Q: The target is an ASCH domain-containing protein from Hyphomicrobiales.

Target sequence: MPDECDAIISIRPNFADAILNGTKTIELRRRIPQIANGSRLWIYATRPTAAVVGVVTITDVDRAHPSEIWQRHKYEVGLDHASFKEYFHGAQEAVAISLEAAERVEPISMSKLRKIRDRFHPPQVLVRLTDSEARALQKLAKR

Starting minibinder: MDREERIRRLLALIRSLLRRMRNAADAFREFLRAARRGRGASPAEVRAYAARSREYFDRRMRDLRSYIARLRELLR

Here is the predicted structure of the unmutated complex.
């Protein structure tokens, strides 16, 4: 578990809610930066919510061809096979991010996020936080 | 991170790992049942899936041994 960190990921509000209520335990991406098991992932819910709404623990990052990801994770991905194929149409790699221990927080607006990181923008994929930024975000989350 | 928080995170990693291994094993068994019924898989495809599954489980077993070793250290 070397190099655990905190990071922020952007997720549409309905999927963010599913993660935070525990019904969605896998987040699917085409690509993400390297990130260690045990890392915390802060969920930024996109428009209209436009806020960090919770945090989860990353328990695994499985990178493989989409067909292998489907075969291993189909019981948890929350998509039918046709929808999965459409999402990964033309892709040579898929990433399944396993999530556990979801915790809701009071929404943390973009204006508050910008006090932690100047010029903060919602991440396109995933953005790692420094230790100082992670501590500040955790403090806001406890309000 | 204090000791008890580290234990809780290790247990979460272990729970998730075991769940993923069970689900992967179930998916492989389902694949084999379909192949035996003549649905879609050649013998070469079965062998390829089995090889990928072995590699996946070998890696997960190494992860599990690592998590258990760390847990034992924290519980001493």
């Amino acid at each position: 578990m070397p190099d655990e960190c905190d990071a922020i990921i952007s997720i549409r509000p309905n999927f963010a809610d599913a993660i935070l209520n525990g019904t969605k335990t896998i987040e699917l991406r085409r690509r993400i930066p390297q990130i260690a098991n045990g890392s915390r992932l802060w969920i930024y819910a996109t428009r209209p919510t436009a806020a960090v709404v919770g945090v989860v623990t990353i328990t695994d990052v499985d990178r493989a061809h989409p067909s292998e990801i489907w075969q291993r994770h189909k019981y948890e991905v929350g998509l039918d096979h046709a929808s999965f194929k459409e999402y990964f149409h033309g892709a040579q790699e898929a990433v399944a991010i396993s999530l556990e221990a979801a915790e809701r927080v009071e929404p943390i607006s973009m204006s508050k996020l910008r006090k932690i990181r100047d010029r903060f923008h919602p991440p396109q994929v995933l953005v790692r936080l420094t230790d100082s930024e992670a501590r500040a975000l955790q403090k806001l989350a406890k309000r | 991170m204090d000791r008890e928080e580290r234990i809780r995170r290790l247990l979460a990693l272990i729970r998730s790992l075991l769940r993923r291994m069970r689900n992967a094993a179930d998916a492989f068994r389902e694949f084999l049942r379909a192949a035996r019924r003549g649905r879609g898989a050649s013998p070469a495809e079965v062998r390829a899936y089995a090889a990928r599954s072995r590699e996946y489980f070998d890696r997960r077993m190494r992860d599990l041994r690592s998590y258990i070793a760390r847990l034992r250290e924290l519980l001493r």

A: All structures and binding outcomes here are computed by a model, and none is measured.

Q: The first candidate swaps binder leucine 10 to methionine, asparagine 23 to aspartate and tyrosine 67 to glutamate. What happens?

A: Leu10 has no steady target contact, Asn23 rests on target Tyr75 and hydrogen-bonds to target Glu76, and Tyr67 hydrogen-bonds to target Asn37. The candidate comes out far behind in the prediction, so the starting design remains the reference, the best so far. No reliable bound structure emerges. An aspartate beside target Glu76 may be repelled, though the swaps cannot be judged separately.

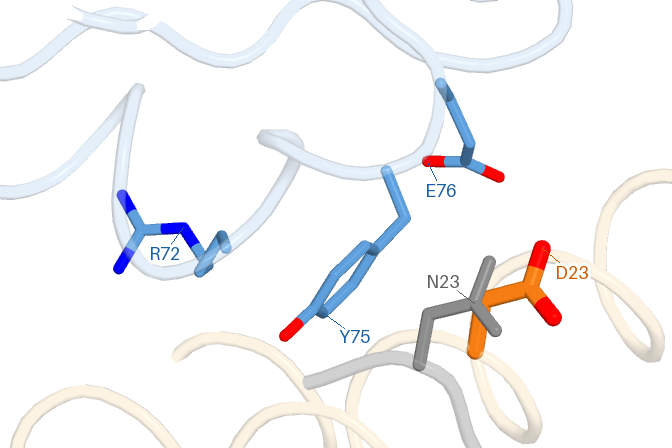
Binder asparagine 23 to aspartate near target Arg72, Tyr75 and Glu76, with the old side chain gray, the new one orange and target residues blue. In every panel, a dashed line is a polar contact in that particular model; the text counts only contacts that most of the models share.

Q: What about alanine 27 to glutamate, tyrosine 49 to glutamine and arginine 70 to tyrosine?

A: Binder Ala27 grazes target Gln71, Lys74 and Tyr75, Tyr49 packs and hydrogen-bonds with target Gln71, and Arg70 brushes target Met1. Computed binding goes down sharply, and the binder's placement is uncertain. Losing the ring at 49 could remove useful packing.

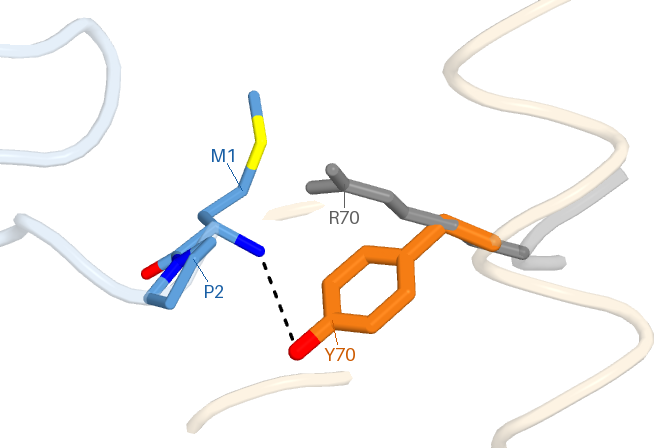
Binder arginine 70 to tyrosine, beside target Met1 and Pro2.

Q: And arginine 20 to methionine, arginine 52 to methionine and arginine 70 to glutamate?

A: Binder Arg20 forms a salt bridge with target Asp60, Arg52 leans on target Glu68, and Arg70 just reaches target Met1. This candidate underperforms heavily in silico, without a dependable pose. Removing positive charge opposite acidic target residues is a plausible cause.

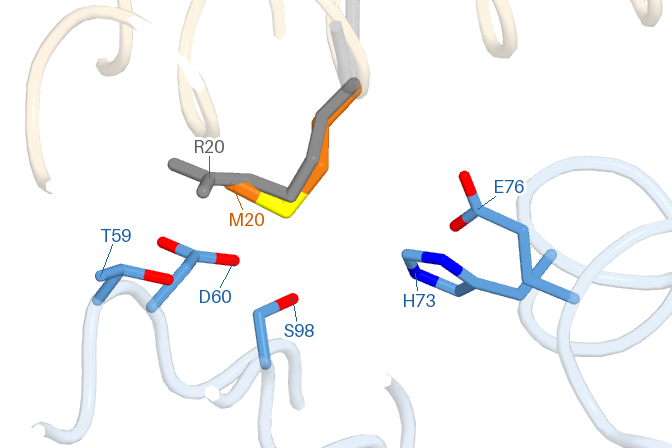
Binder arginine 20 to methionine, with target Asp60, His73, Glu76 and Ser98.

Q: How do arginine 19 to tyrosine, alanine 27 to methionine and tyrosine 49 to glutamine fare?

A: Binder Arg19 pairs with target Glu76 and Glu100, Ala27 skims target Gln71, Lys74 and Tyr75, and Tyr49 holds target Gln71. The set is predicted to impair binding severely. New contacts cannot be trusted, but tyrosine cannot replace arginine's salt bridges, which may contribute.

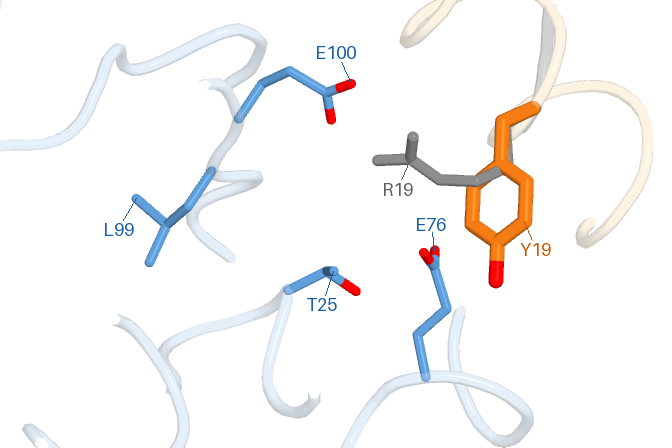
Binder arginine 19 to tyrosine, overlaid on the reference pose near target Glu76 and Glu100.

Q: What comes of alanine 27 to glutamate with glutamate 30 to arginine?

A: Binder Glu30 makes a salt bridge to target Lys74 and a hydrogen bond to target Tyr75, both lightly touched by Ala27. Computed binding goes far down, leaving no clear docking arrangement. Arginine may repel target Lys74, or position 27 may need to stay small.

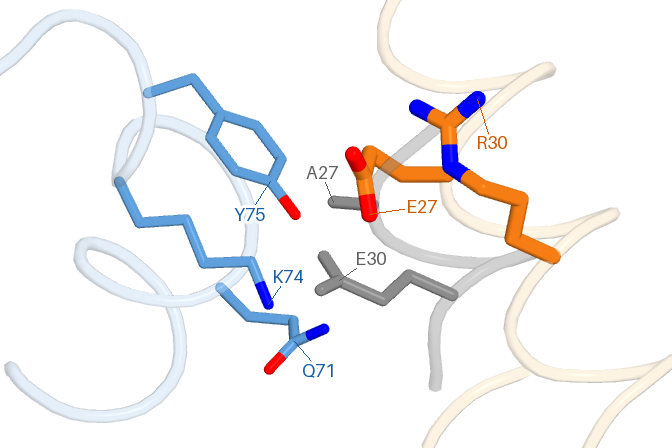
Binder alanine 27 to glutamate and glutamate 30 to arginine, by target Gln71, Lys74 and Tyr75.

Q: Next are arginine 9 to glutamate, serine 16 to glutamine and arginine 70 to isoleucine.

A: Binder Arg9 hydrogen-bonds to the target's Gly38 backbone and lies against its like-charged Arg40. Ser16 packs and hydrogen-bonds with target Thr59, and Arg70 grazes target Met1. In the prediction, the candidate comes out far behind. Its pose is unresolved, though glutamine may be too large to sit against target Thr59.

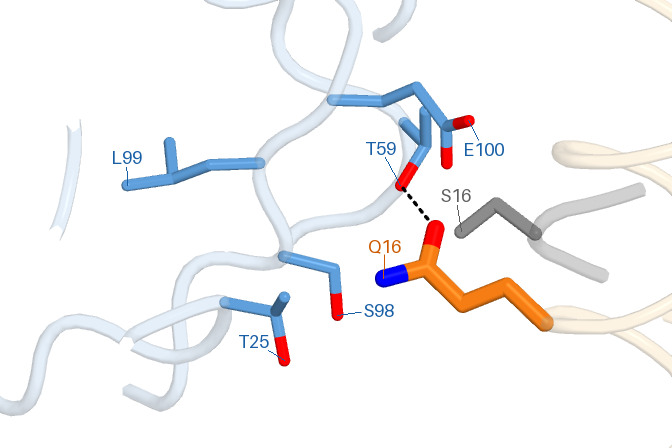
Binder serine 16 to glutamine, facing target Thr59, Ser98 and Glu100.

Q: What do alanine 24 to valine and arginine 52 to lysine do?

A: Ala24, on the binder's first helix, hardly reaches target Arg72, while Arg52, on the second, rests on target Glu68. The pair outperforms the start by a wide margin in silico and becomes the reference. Val24 now packs against target Arg72 and Lys52 forms a salt bridge with target Glu68, although binder Asn23 loses its hydrogen bond to target Glu76. Valine's extra methyl groups may fill a gap, and lysine may place its charge better, but neither effect is isolated.

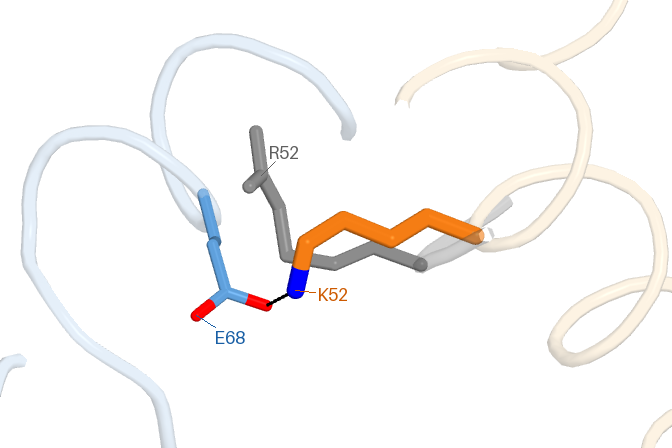
Binder arginine 52 to lysine, opposite target Glu68.

Q: How about serine 16 to asparagine, tyrosine 56 to phenylalanine and arginine 70 to asparagine?

A: In this reference, binder Ser16 hydrogen-bonds to target Thr59, Tyr56 lies on target Arg72, and Arg70 has a salt bridge to target Glu4. The swaps are predicted to impair binding greatly, and no convincing complex forms. Crowding at 16 is again possible, as is a cost from losing the tyrosine hydroxyl or the salt bridge.

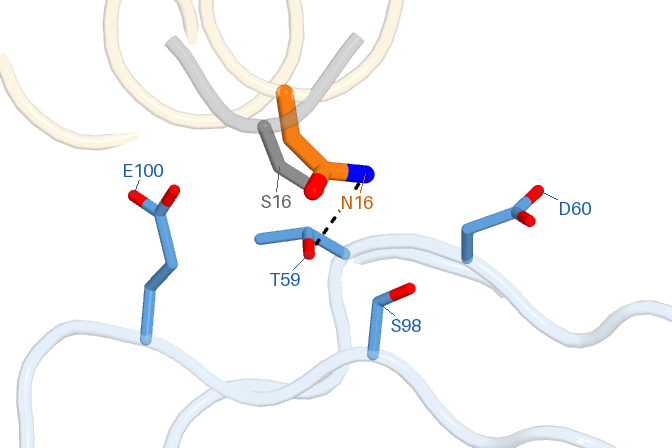
Binder serine 16 to asparagine, near target Thr59, Asp60, Ser98 and Glu100.

Q: And arginine 9 to tryptophan with arginine 19 to histidine?

A: Binder Arg9 contacts the target's Glu4, Gly38 and Arg40, while Arg19 bridges to its Glu76 and Glu100. Computed binding goes down steeply, with no trustworthy pose. Histidine is shorter and mostly uncharged, so it probably serves those glutamates poorly; the bulky tryptophan may also interfere.

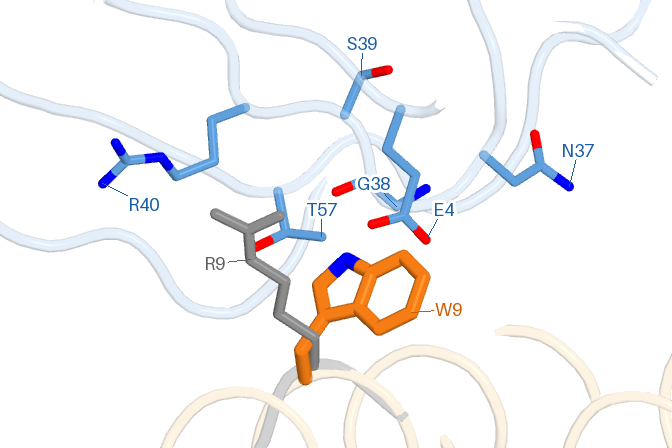
Binder arginine 9 to tryptophan, overlaid on the reference pose near target Glu4, Gly38 and Arg40.

Q: What follows from alanine 12 to isoleucine, tyrosine 49 to phenylalanine and lysine 52 to histidine?

A: Binder Ala12 skims target Thr59, Glu100 and Ala101, Tyr49 rests on target Gln71, and Lys52 pairs with target Glu68. This candidate comes out ahead in the prediction, and all three swaps carry forward. Ile12 stays marginal, Phe49 keeps the packing, and His52 packs and hydrogen-bonds with target Glu68.

Binder Arg20 shifts from target Asp60 to target Ile26, Glu76 and Ser98. Meanwhile, binder Arg19 loses its bridge to target Glu76, and Arg9 its packing with target Arg40. The gain may reflect this rearrangement as much as the local changes.

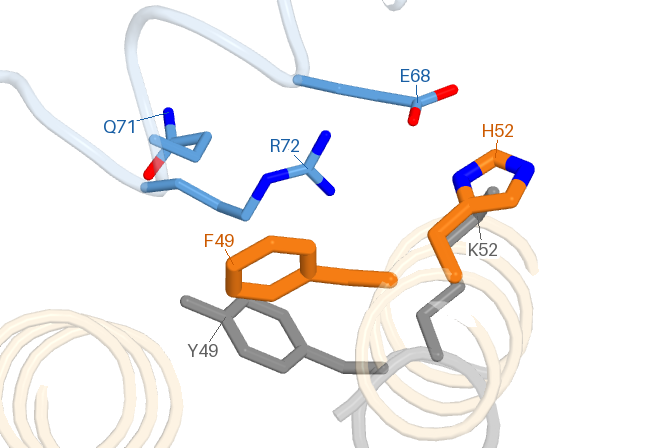
Binder lysine 52 to histidine and tyrosine 49 to phenylalanine, with target Glu68, Gln71 and Arg72.

Q: What about arginine 9 to leucine and arginine 20 to lysine?

A: Binder Arg9 bonds to the target's Glu4 and Gly38, close to its Arg40, and Arg20 engages target Ile26, Glu76 and Ser98. Computed binding is about level, so the reference stays. Leu9 nestles against target Glu4 and Gly38. Lys20 keeps the salt bridge and hydrogen bond while packing against target His73. Lysine seems an adequate substitute, and leucine may offset its lost bonds by removing repulsion from target Arg40.

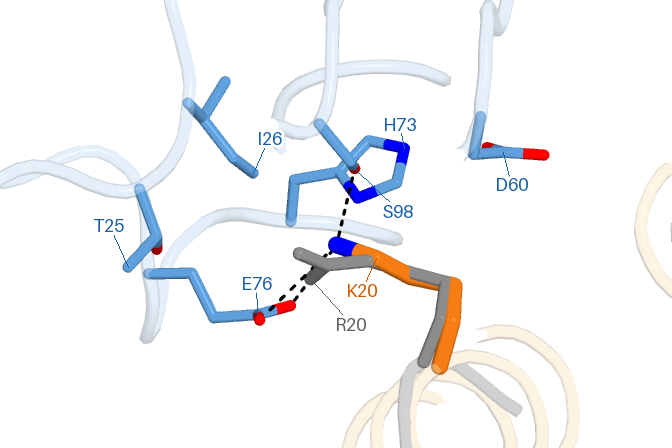
Binder arginine 20 to lysine, among target Ile26, His73, Glu76 and Ser98.

Q: How do methionine 21 to isoleucine and asparagine 23 to glycine compare?

A: Binder Met21 has no lasting target contact, while Asn23 packs against target Glu76 and again hydrogen-bonds to it. The candidate underperforms in silico. Ile21 stays off the target, Gly23 only brushes target Arg72, and despite some new packing elsewhere, binder His52 and Arg60 lose hydrogen bonds. Glycine removes a contacting side chain and may loosen the helix, though Ile21 could contribute.

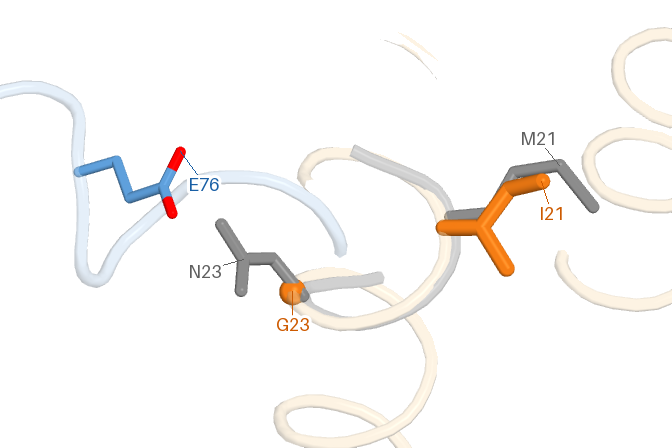
Binder asparagine 23 to glycine and methionine 21 to isoleucine, with target Glu76.

Q: Next come serine 16 to alanine, phenylalanine 31 to tyrosine and methionine 61 to arginine.

A: Binder Ser16 packs and hydrogen-bonds with target Thr59, Phe31 leans on target Gln71, and Met61 has no steady target partner. Together the swaps are predicted to improve binding, giving a new reference. Ala16 and Tyr31 keep the packing, and Arg61 makes no steady contact. Binder Arg20 gains packing with target Asp60 and Phe49 with target Glu68, while binder Asp63 no longer sits close to target Asp60. Serine's hydrogen bond appears dispensable; alanine's preference for helices or reduced charge repulsion may explain the gain.

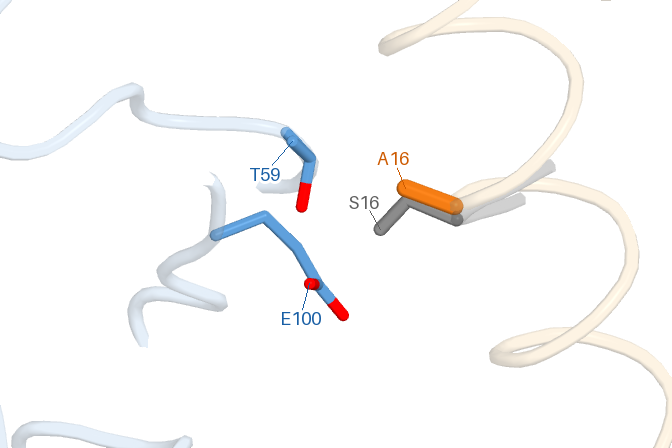
Binder serine 16 to alanine, beside target Thr59 and Glu100.

Q: What happens with arginine 19 to lysine, arginine 20 to lysine and methionine 21 to isoleucine?

A: Binder Arg19 pairs with target Glu100, Arg20 contacts target Ile26, Asp60, Glu76 and Ser98, and Met21 lacks steady contact. The prediction is roughly a tie, and the reference holds. Both lysines keep the salt bridges, suggesting that positive charge matters more here than arginine's particular shape.

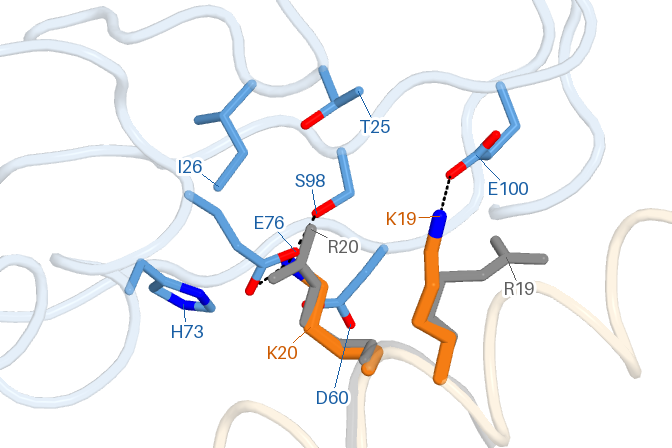
Binder arginines 19 and 20 to lysine, near target Asp60, Glu76, Ser98 and Glu100.

Q: And aspartate 2 to threonine with arginine 9 to leucine?

A: Binder Asp2 sits in a loop without steady target contact, and Arg9 meets target Glu4, Gly38 and Arg40. In silico the candidate performs about the same, so neither swap is kept. Thr2 stays unengaged and Leu9 rests on target Gly38, again suggesting that arginine's polar contacts here are replaceable.

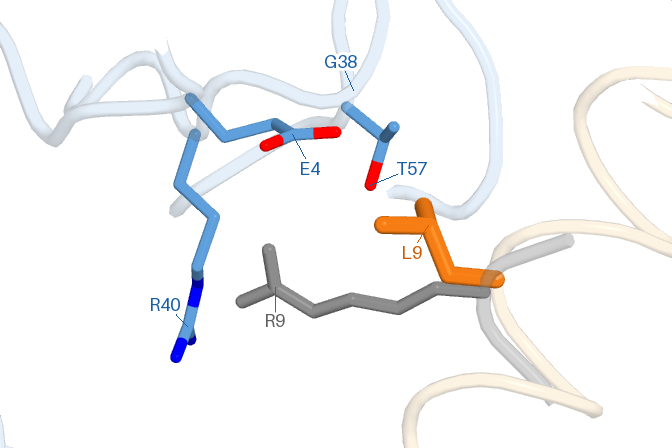
Binder arginine 9 to leucine, by target Glu4, Gly38 and Arg40.

Q: What about leucine 18 to isoleucine, arginine 37 to alanine and phenylalanine 57 to leucine?

A: None of these binder residues touches the target consistently. Computed binding goes down, and the reference stands. The replacements make no steady contact either, so direct contacts don't explain it. Binder Arg20 and Asn23 lose some packing and Arg60 loses its hydrogen bond to the target's Val61 backbone, perhaps because the helices settle differently.

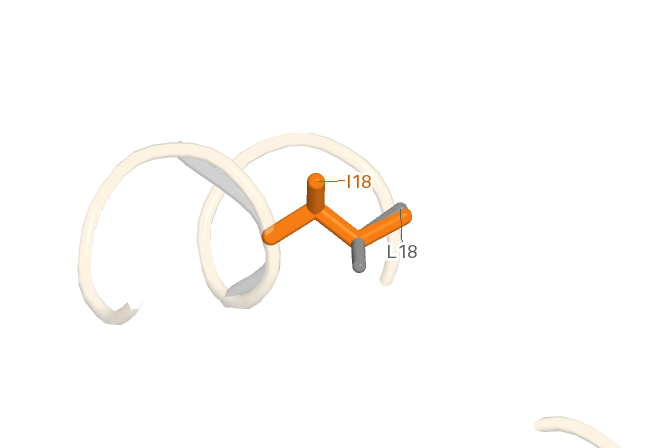
Binder leucine 18 to isoleucine, with no target residue near enough to draw.

Q: Which design is best overall?

A: The one carrying Ile12, Ala16, Val24, Tyr31, Phe49, His52 and Arg61. It comes out far ahead of the start in the prediction, with a confidently modelled interface.

Its sequence: MDREERIRRLLILIRALLRRMRNVADAFREYLRAARRGRGASPAEVRAFAAHSREYFDRRRRDLRSYIARLRELLR

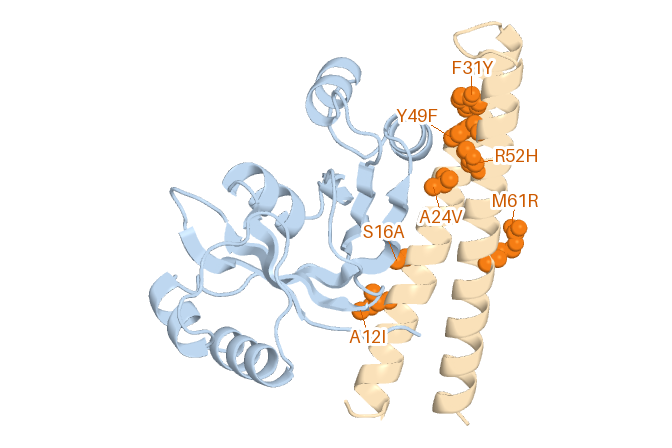
The final complex, with the target pale blue, the binder pale orange and side chains that differ from the start as orange spheres.

Q: What does this target want from a binder?

A: On the first helix, the predictions favor arginine or lysine at 19 and 20, facing target Glu100 and Glu76, and asparagine at 23, also facing Glu76. They favor leucine at 13 and a small residue at 16 against target Thr59, and compact nonpolar residues at 24 and 27 against target Arg72. Position 9 accepts arginine or leucine.

Aromatic rings at binder 31 and 49 cover target Gln71. Along the second helix, histidine or lysine at 52 suits target Glu68, Tyr56 and Arg60 engage target Asp60, and Tyr67 hydrogen-bonds to target Asn37.

The predictions disfavor removing the charge at 19 or 20, enlarging 16 or 27, placing aspartate or glycine at 23, and losing the ring at 49. Even residues away from the interface may not be free to change. Because every candidate combines swaps, each of these preferences remains an inference.